# Designing a nanobody against cyclic pyranopterin monophosphate synthase

The target is cyclic pyranopterin monophosphate synthase: MSKLSHYDDSGSPRMVDVTEKAPTRRTARAQAFVRIRPGILARLPENPKGDPLEVARLAGIMAAKKTAELIPLCHPLPLTHANVAVRVEDAGVRIETSVATTAPTGVEMEALTAASVAALTVYDMLKALDKSIEITGIRLLEKTGGKSGDWRRGGSPE

The starting nanobody, numbered sequentially along its chain: QVQLQESGGGSVQAGGSLTLSCAASGYTSSIVIMGWFRQAPGKENEGVAAILVKLGVTTYADSVKGRFTISRDNAKDTVYLRMNSLKPEDTAIYYCASLNQTGSGFYLRRYWGQGTQVTVSS

The two are predicted to dock like this:
Amino acid sequence: MSKLSHYDDSGSPRMVDVTEKAPTRRTARAQAFVRIRPGILARLPENPKGDPLEVARLAGIMAAKKTAELIPLCHPLPLTHANVAVRVEDAGVRIETSVATTAPTGVEMEALTAASVAALTVYDMLKALDKSIEITGIRLLEKTGGKSGDWRRGGSPE
Amino acid sequence: QVQLQESGGGSVQAGGSLTLSCAASGYTSSIVIMGWFRQAPGKENEGVAAILVKLGVTTYADSVKGRFTISRDNAKDTVYLRMNSLKPEDTAIYYCASLNQTGSGFYLRRYWGQGTQVTVSS
């Protein structure tokens, strides 16, 4: 059983030392789901001067870049790609994020942070219509690269 | 790409009725929402009614609730706005709009029609 990476041998929190690790290609995908009643969904196009979901996409991209400022033990990473996709589904808005880097550590947290902040932005854009909108399903979908290899989520929870 | 074509505008007396049509053509399977907006002289564009095309759920602005009905013919990719009990304040250019998911669902695009004039005289 390997020890938890963010704790030293005495059990104190720590940032993992990656000084000696070579950079490799790393990717991650994550999602979030914003649960929205169909009547509220039908009102998405009410802003004729812009696409409010485009603000959410851009907010997610910005959040990926700022992850080390928000998540205390994450390394600052030089992202080479960040994409946030927003899709209208029957019961809400699905957000899928994809992040890539060449670095000694992975980008799972960057993908998750992007999904989270994009979801918060969708909520903010719609909260005047329905404060009961719910953000759910923030989860990693897959990651590639690194010593531990690739991982993909099995199954399809909401 | 999607093209939207409105028709059915015109002049009518207060209390009268009109039905607007919006025919969609092109890649219409990507449409997730269709709706109507209007712009009166000197006023901002406002949403009037919309329909979530898959589930058929509708929404209306408070100012038209009970008087206007949006419906859709999925076989013809056409949305209708039946406007009853028209008032002079309903005078506006009415625009059809759609919200579309393009590609593998990663991008949303909005399309607009050219508009059709509705004039309600007292």

Every structure and outcome here is a computed prediction, not a measurement.

## Round 1: T59E, G105V, Y107E, R110L

Do T59E, G105V, Y107E and R110L weaken or strengthen the binder's predicted grip? They weaken it greatly, so the starting design remains the reference, our best so far.

Originally, T59 in CDR2 rests against target A42 and R43, while R110 in CDR3 hydrogen-bonds to the backbone of target N47. A leucine side chain cannot make that bond, but the variant has no reliable pose to confirm the cause.

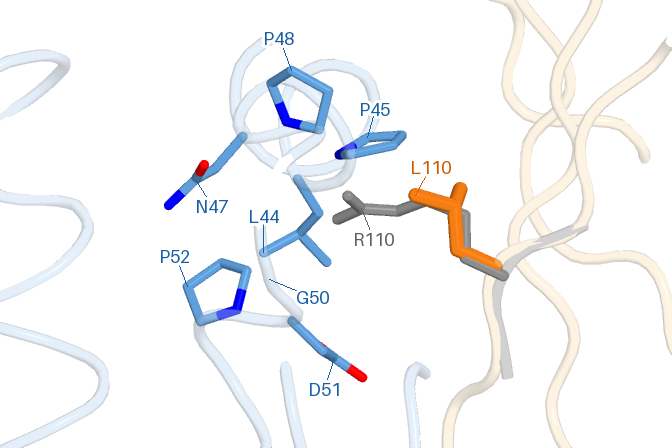
R110L overlaid on the reference pose near target P45 and N47, with the old side chain gray, the new one orange and target residues blue. The close-ups each come from a single predicted structure, whose polar contacts are dashed; some don't hold up in repeat predictions, and the text doesn't count them.

## Round 2: I33N, L52E, T59E, L108I

Before we order I33N, L52E, T59E and L108I, should we expect them to hurt? Yes, predicted binding suffers badly.

In the reference, I33 and L52 cover a nonpolar helical patch: target P38, L41, A42, L44 and P45. The variant cannot be placed confidently, perhaps because burying polar groups there is costly.

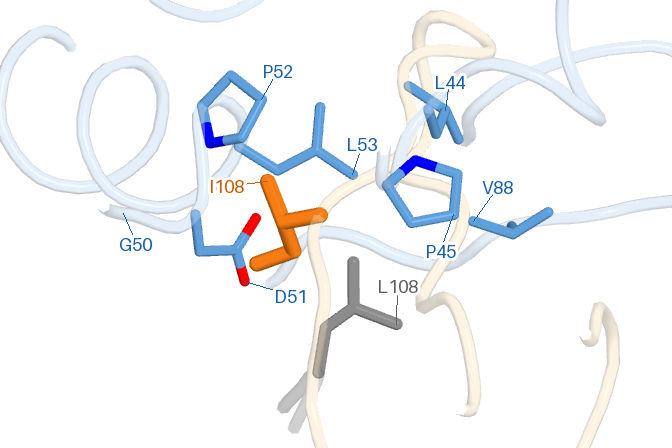
L108I overlaid on the reference pose near target L53 and V88.

## Round 3: K54S, L99Y

We need a binder at least as good as the reference, so does K54S with L99Y clear that bar? Yes, it is predicted to surpass it, and becomes the new reference.

Binder position 54 trades a salt bridge with target D90 for a hydrogen bond, while position 99 shifts from target L44 to P45. Aromatic rings often sit well against proline, though either change could explain the gain.

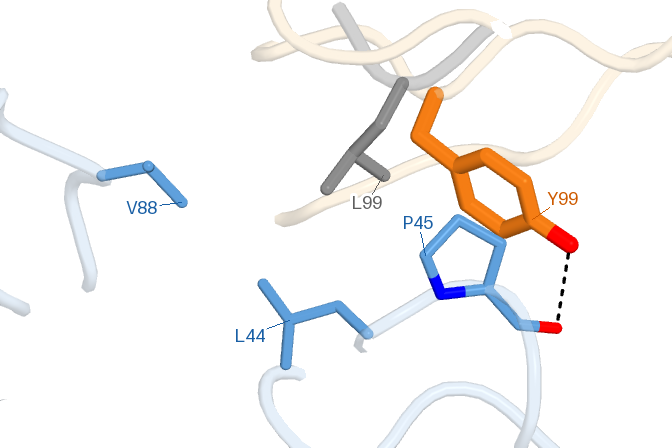
L99Y beside target L44, P45 and V88.

## Round 4: I33N, L52Y, G105M, F106W

Do I33N, L52Y, G105M and F106W damage binding? They do, severely, in the prediction.

The reference's I33 touches target A42 and L44. Asparagine brings polarity to that spot and the other changes add bulk, but without a trustworthy pose both explanations stay tentative.

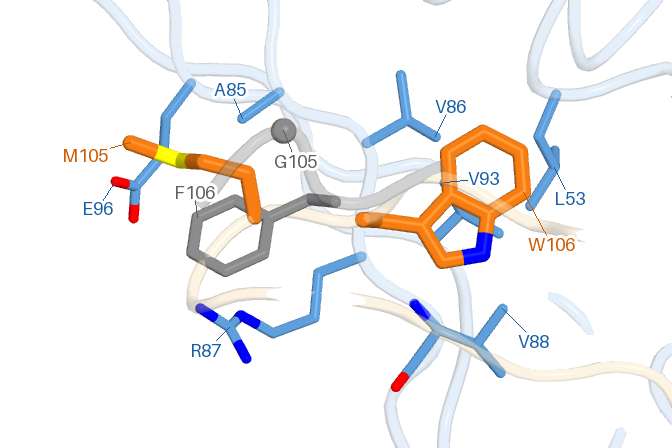
F106W and G105M superimposed on the reference pose near target A85, V86 and R87.

## Round 5: L52F, Y99R, Y107K, R110K

Are L52F, Y99R, Y107K and R110K harmful or helpful to the modelled complex? Very harmful.

No convincing arrangement emerges. Y99 lies against target P45 in the reference and Y107 grazes target R57, so the new positive charges may sacrifice packing and introduce repulsion.

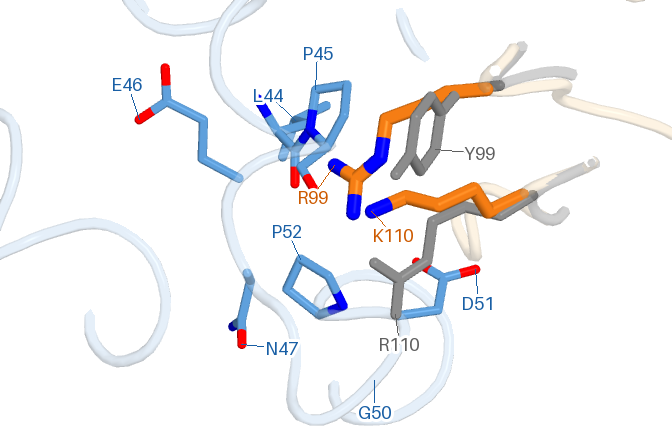
Y99R and R110K superimposed on the reference pose near target P45 and N47.

## Round 6: Y99V, Q101N, F106D, L108V

Do Y99V, Q101N, F106D and L108V loosen or tighten the predicted grip? They tighten it, and all are carried forward.

V99 has no steady partner, but N101 keeps the hydrogen bond to the backbone of target V88. D106 gains a backbone-to-backbone bond with target V86, and V108 reaches target V86 and R87 as well as L53. Smaller side chains may let CDR3 settle closer to the target's strand.

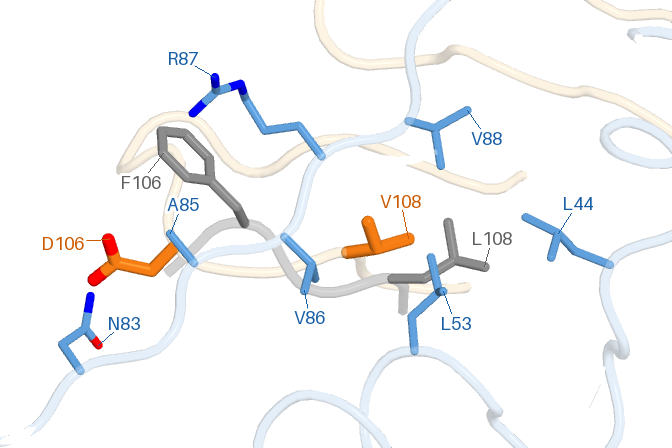
L108V and F106D beside target L53, A85, V86 and R87.

## Round 7: S30G, I33V, V99L, G103P

Before S30G, I33V, V99L and G103P go on the order sheet, do they hurt predicted binding? No, they help, and this variant becomes the reference.

Binder position 33 keeps target A42 and exchanges L44 for P45, while L99 covers target L44 and P45, which valine did not steadily reach. The pair may fill this patch better. Binder positions 30 and 103 make no lasting contact before or after, but could influence loop shape.

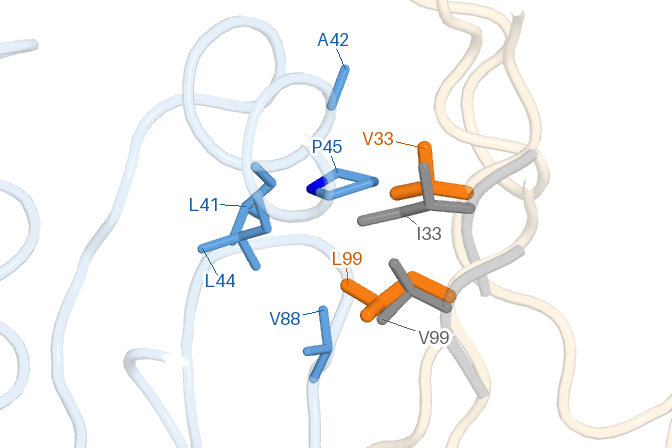
I33V and V99L beside target A42, L44 and P45.

## Round 8: V33I, T102S, D106P, V108L

Does a variant with V33I, T102S, D106P and V108L at least match the reference? No, its predicted binding falls short.

P106 preserves the backbone bond to target V86, but L108 loses target V86 and R87. I33 gains target L44 while the binder's L99 loses both L44 and P45. The lost packing plausibly outweighs the gain.

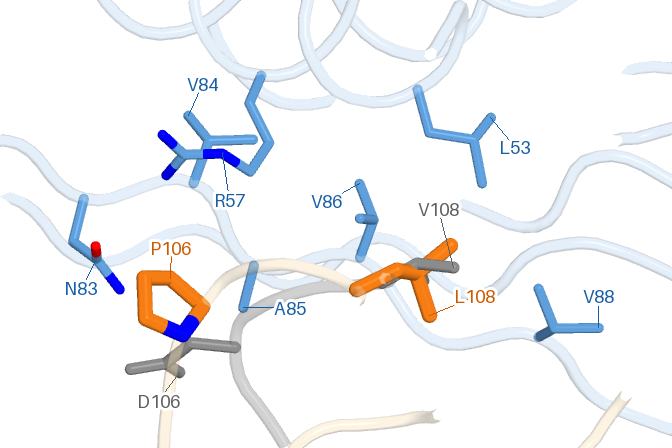
V108L and D106P beside target L53, A85 and V86.

## Round 9: D106F, V108Y

Do D106F and V108Y impair binding? They do; predicted binding drops sharply.

F106 keeps the backbone bond and adds target N83. Y108 hydrogen-bonds to target D51 and the L53 backbone but gives up V86 and R87, and the binder's L52 loses target L41. New hydrogen bonds apparently cannot replace a close fit along the strand.

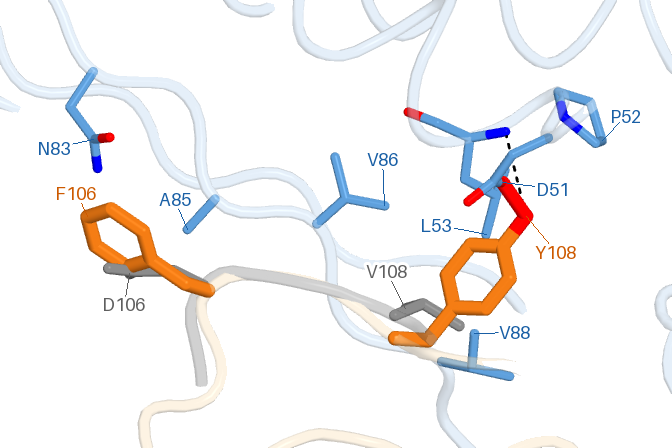
V108Y and D106F beside target D51, L53 and N83.

## Round 10: V33I, S54R

Are V33I and S54R harmful or helpful? Neither; the prediction is roughly neutral, and the reference stays.

I33 adds target L44, R54 replaces serine's hydrogen bond to target D90 with a salt bridge, and the binder's L52 picks up target A42. These extra contacts bring no evident benefit.

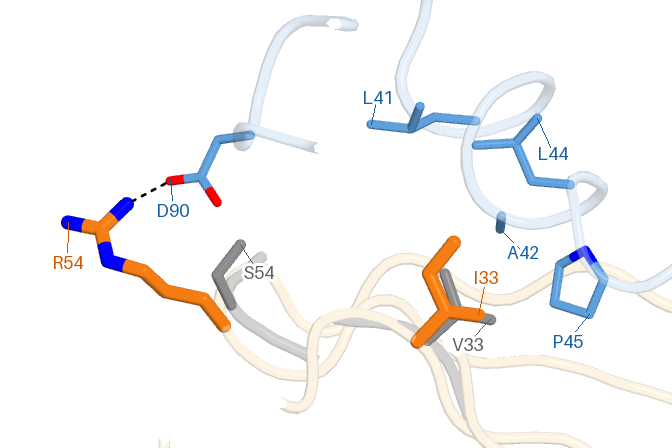
V33I and S54R beside target A42, L44 and D90.

## Round 11: S54T, L55T, T59D, L99R

Do S54T, L55T, T59D and L99R weaken or strengthen the computed grip? They weaken it greatly.

T54 still bonds to target D90, and D59 and R99 form salt bridges with target R43 and D51, respectively. However, T55 loses target P38, D59 loses target A42, and binder positions 33, 99 and 110 stop packing against target P45. Charge pairs, which must shed water to form, seem a poor exchange for nonpolar coverage.

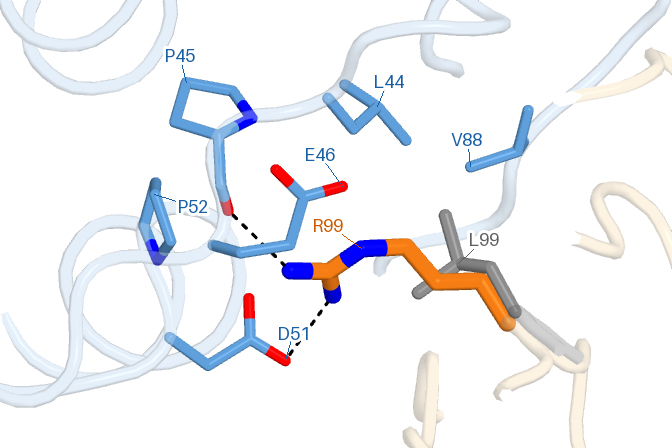
L99R beside target L44, P45 and D51.

## Round 12: L52V, V57W, N101F, R110Q

If we order L52V, V57W, N101F and R110Q, should we expect binding to suffer? Yes, heavily, the prediction says.

The reference's L52 and V57 share target P38, and N101 bonds to the backbone of target V88. Tryptophan may crowd the former site, and phenylalanine's side chain cannot supply such a bond, though the variant's placement is uncertain.

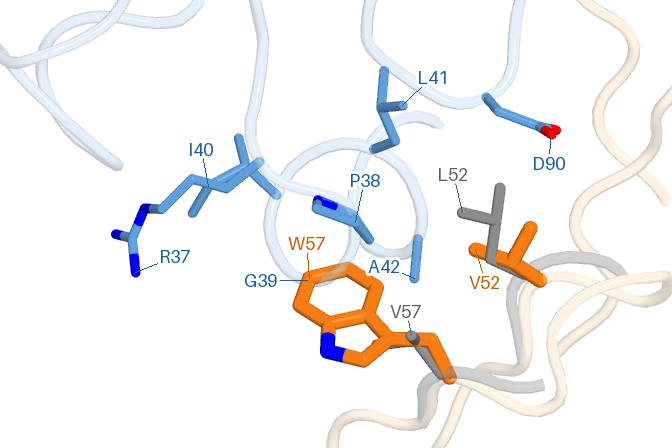
V57W and L52V laid onto the reference pose near target P38 and L41.

## Round 13: L99I, N101G, D106G, V108T

Do L99I, N101G, D106G and V108T meet the standard of the reference? No, they are predicted to fall far below it.

N101, D106 and V108 hold the target's strand in the reference, whereas the variant finds no dependable pose. Glycines may loosen CDR3, and threonine puts a hydroxyl into largely nonpolar surroundings.

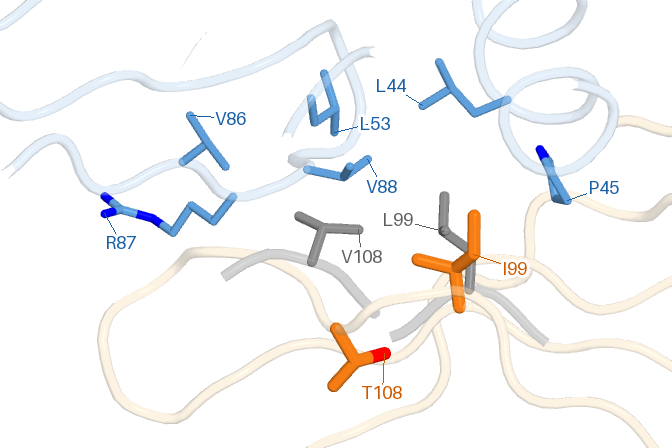
V108T and L99I laid onto the reference pose near target L44, L53 and V88.

## Round 14: L55M, N101V

Do L55M and N101V damage predicted binding? They do, badly.

L55 normally leans on target P38 and D90, and N101 bonds to the backbone of target V88. Losing the asparagine amide is a plausible cause, but the new contacts are unresolved and methionine may contribute.

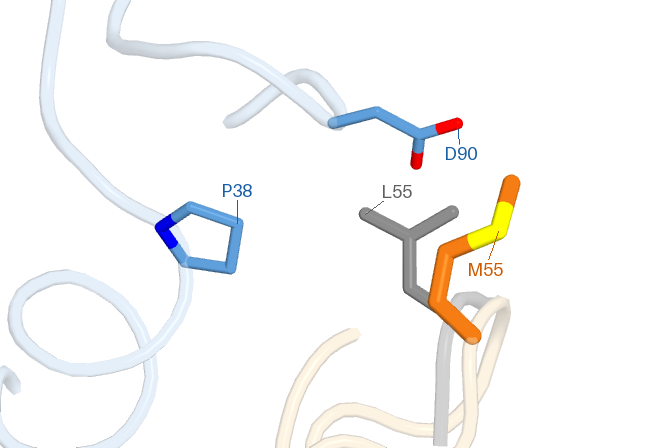
L55M overlaid on the reference pose near target P38 and D90.

## Round 15: V33M, S54A

Do V33M and S54A help or harm the modelled complex? They harm it greatly.

Alanine lacks the hydroxyl that bonds to target D90. M33 adds target L44, but the binder's L99 loses target P45, suggesting that the longer side chain crowds its neighbour.

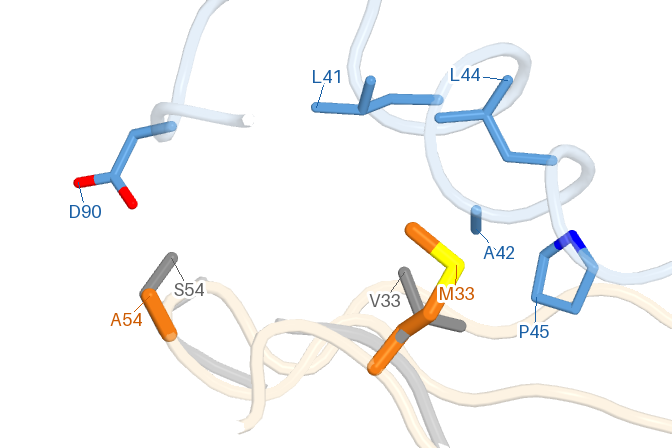
V33M and S54A beside target L44, P45 and D90.

## Round 16: V32I, L52M, G105S, Y107G

Is the predicted grip weaker or stronger with V32I, L52M, G105S and Y107G? Much weaker.

I32 retains target V88, M52 adds target D90, and S105 and G107 hydrogen-bond to target R87 and V86, respectively. Yet tyrosine's contact with target R57 disappears, and the binder's V108 loses target V86 and V88. Again, packing appears to matter more.

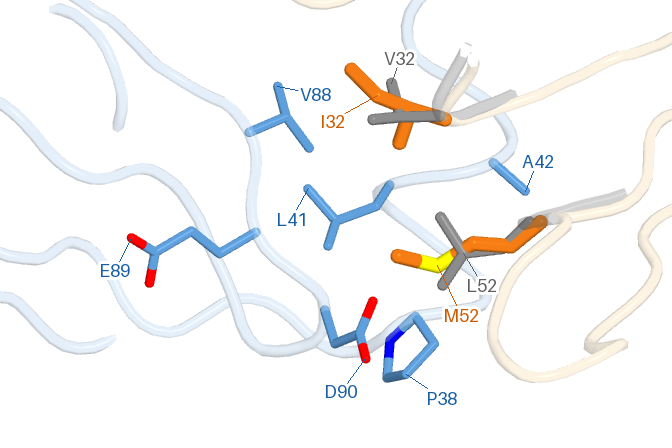
L52M and V32I beside target P38, L41, V88 and D90.

## Round 17: V33I, L55Y, L99M, R110I

Before ordering V33I, L55Y, L99M and R110I, should we expect a cost? Yes, a large one in predicted binding.

Y55 and M99 keep their predecessors' partners, and I33 adds target L44. I110 still touches target P45 but loses arginine's hydrogen bond to its backbone. That may matter, although the contacts hardly explain so large a drop.

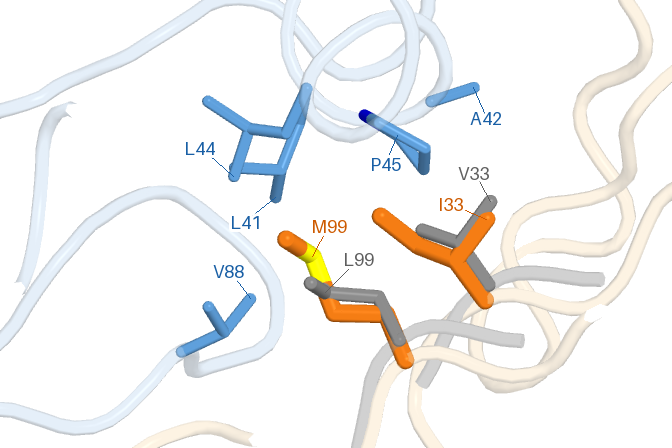
V33I and L99M beside target A42, L44 and P45.

## Round 18: L52R, V57I, T59I, N101Y

Do L52R, V57I, T59I and N101Y clear the bar set by the reference? No, predicted binding falls far short.

Arginine brings charge where L52 meets target P38 and L41, and tyrosine replaces the small amide beside target V88. Either could disrupt the fit, but no credible pose is available to tell.

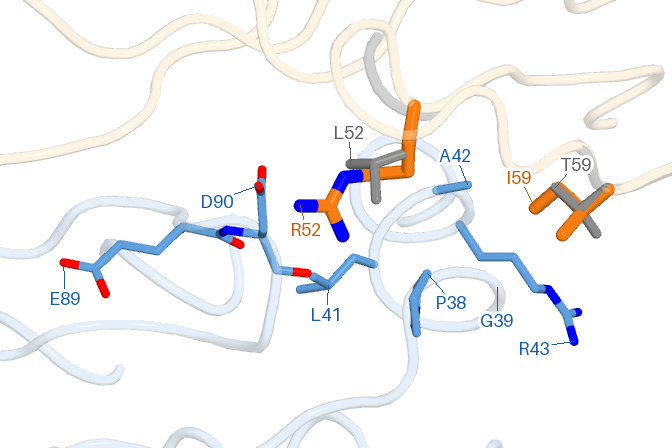
L52R and T59I overlaid on the reference pose near target P38, L41, A42 and R43.

## What this target wants from a binder

The best design comes from round 7 and is predicted to bind far better than the start. It carries S30G, I33V, K54S, Q101N, G103P, F106D and L108V, with position 99 back at leucine.

Its sequence: QVQLQESGGGSVQAGGSLTLSCAASGYTSGIVVMGWFRQAPGKENEGVAAILVSLGVTTYADSVKGRFTISRDNAKDTVYLRMNSLKPEDTAIYYCASLNNTPSGDYVRRYWGQGTQVTVSS

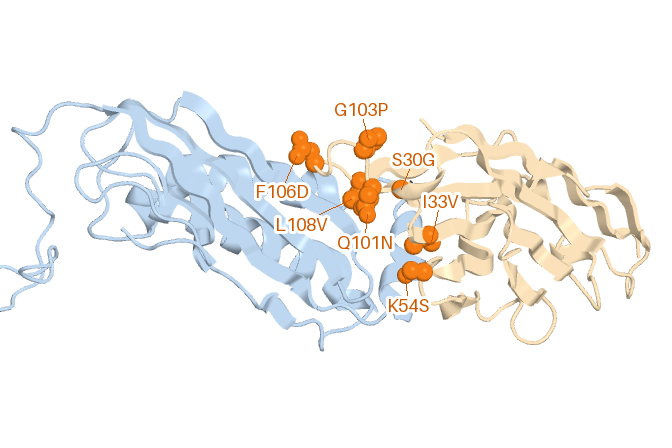
The final complex, with the target pale blue, the binder pale orange and side chains that differ from the start as orange spheres.

On the target's helical patch from P38 to P45, the predictions favor modest nonpolar side chains: the binder's V33, L52, L55, V57 and L99, supported by F37 and T59. They also favor arginine at binder position 110, bonding to the backbone of target P45, and a partner for target D90 at position 54, such as serine or possibly arginine.

Along the target's strand from A85 to V88, they favor a close fit, with the binder's V32 against target V88, a small amide at 101 and compact valine at 108. Binder position 106 bonds through its backbone, a link that several side chains preserve, and Y107 covers target R57.

The predictions argue against charge or polarity on the nonpolar patch, extra bulk at 108, removing the amide at 101, and trading packing for more polar bonds. Because every round combines changes, these preferences for single positions remain inferences.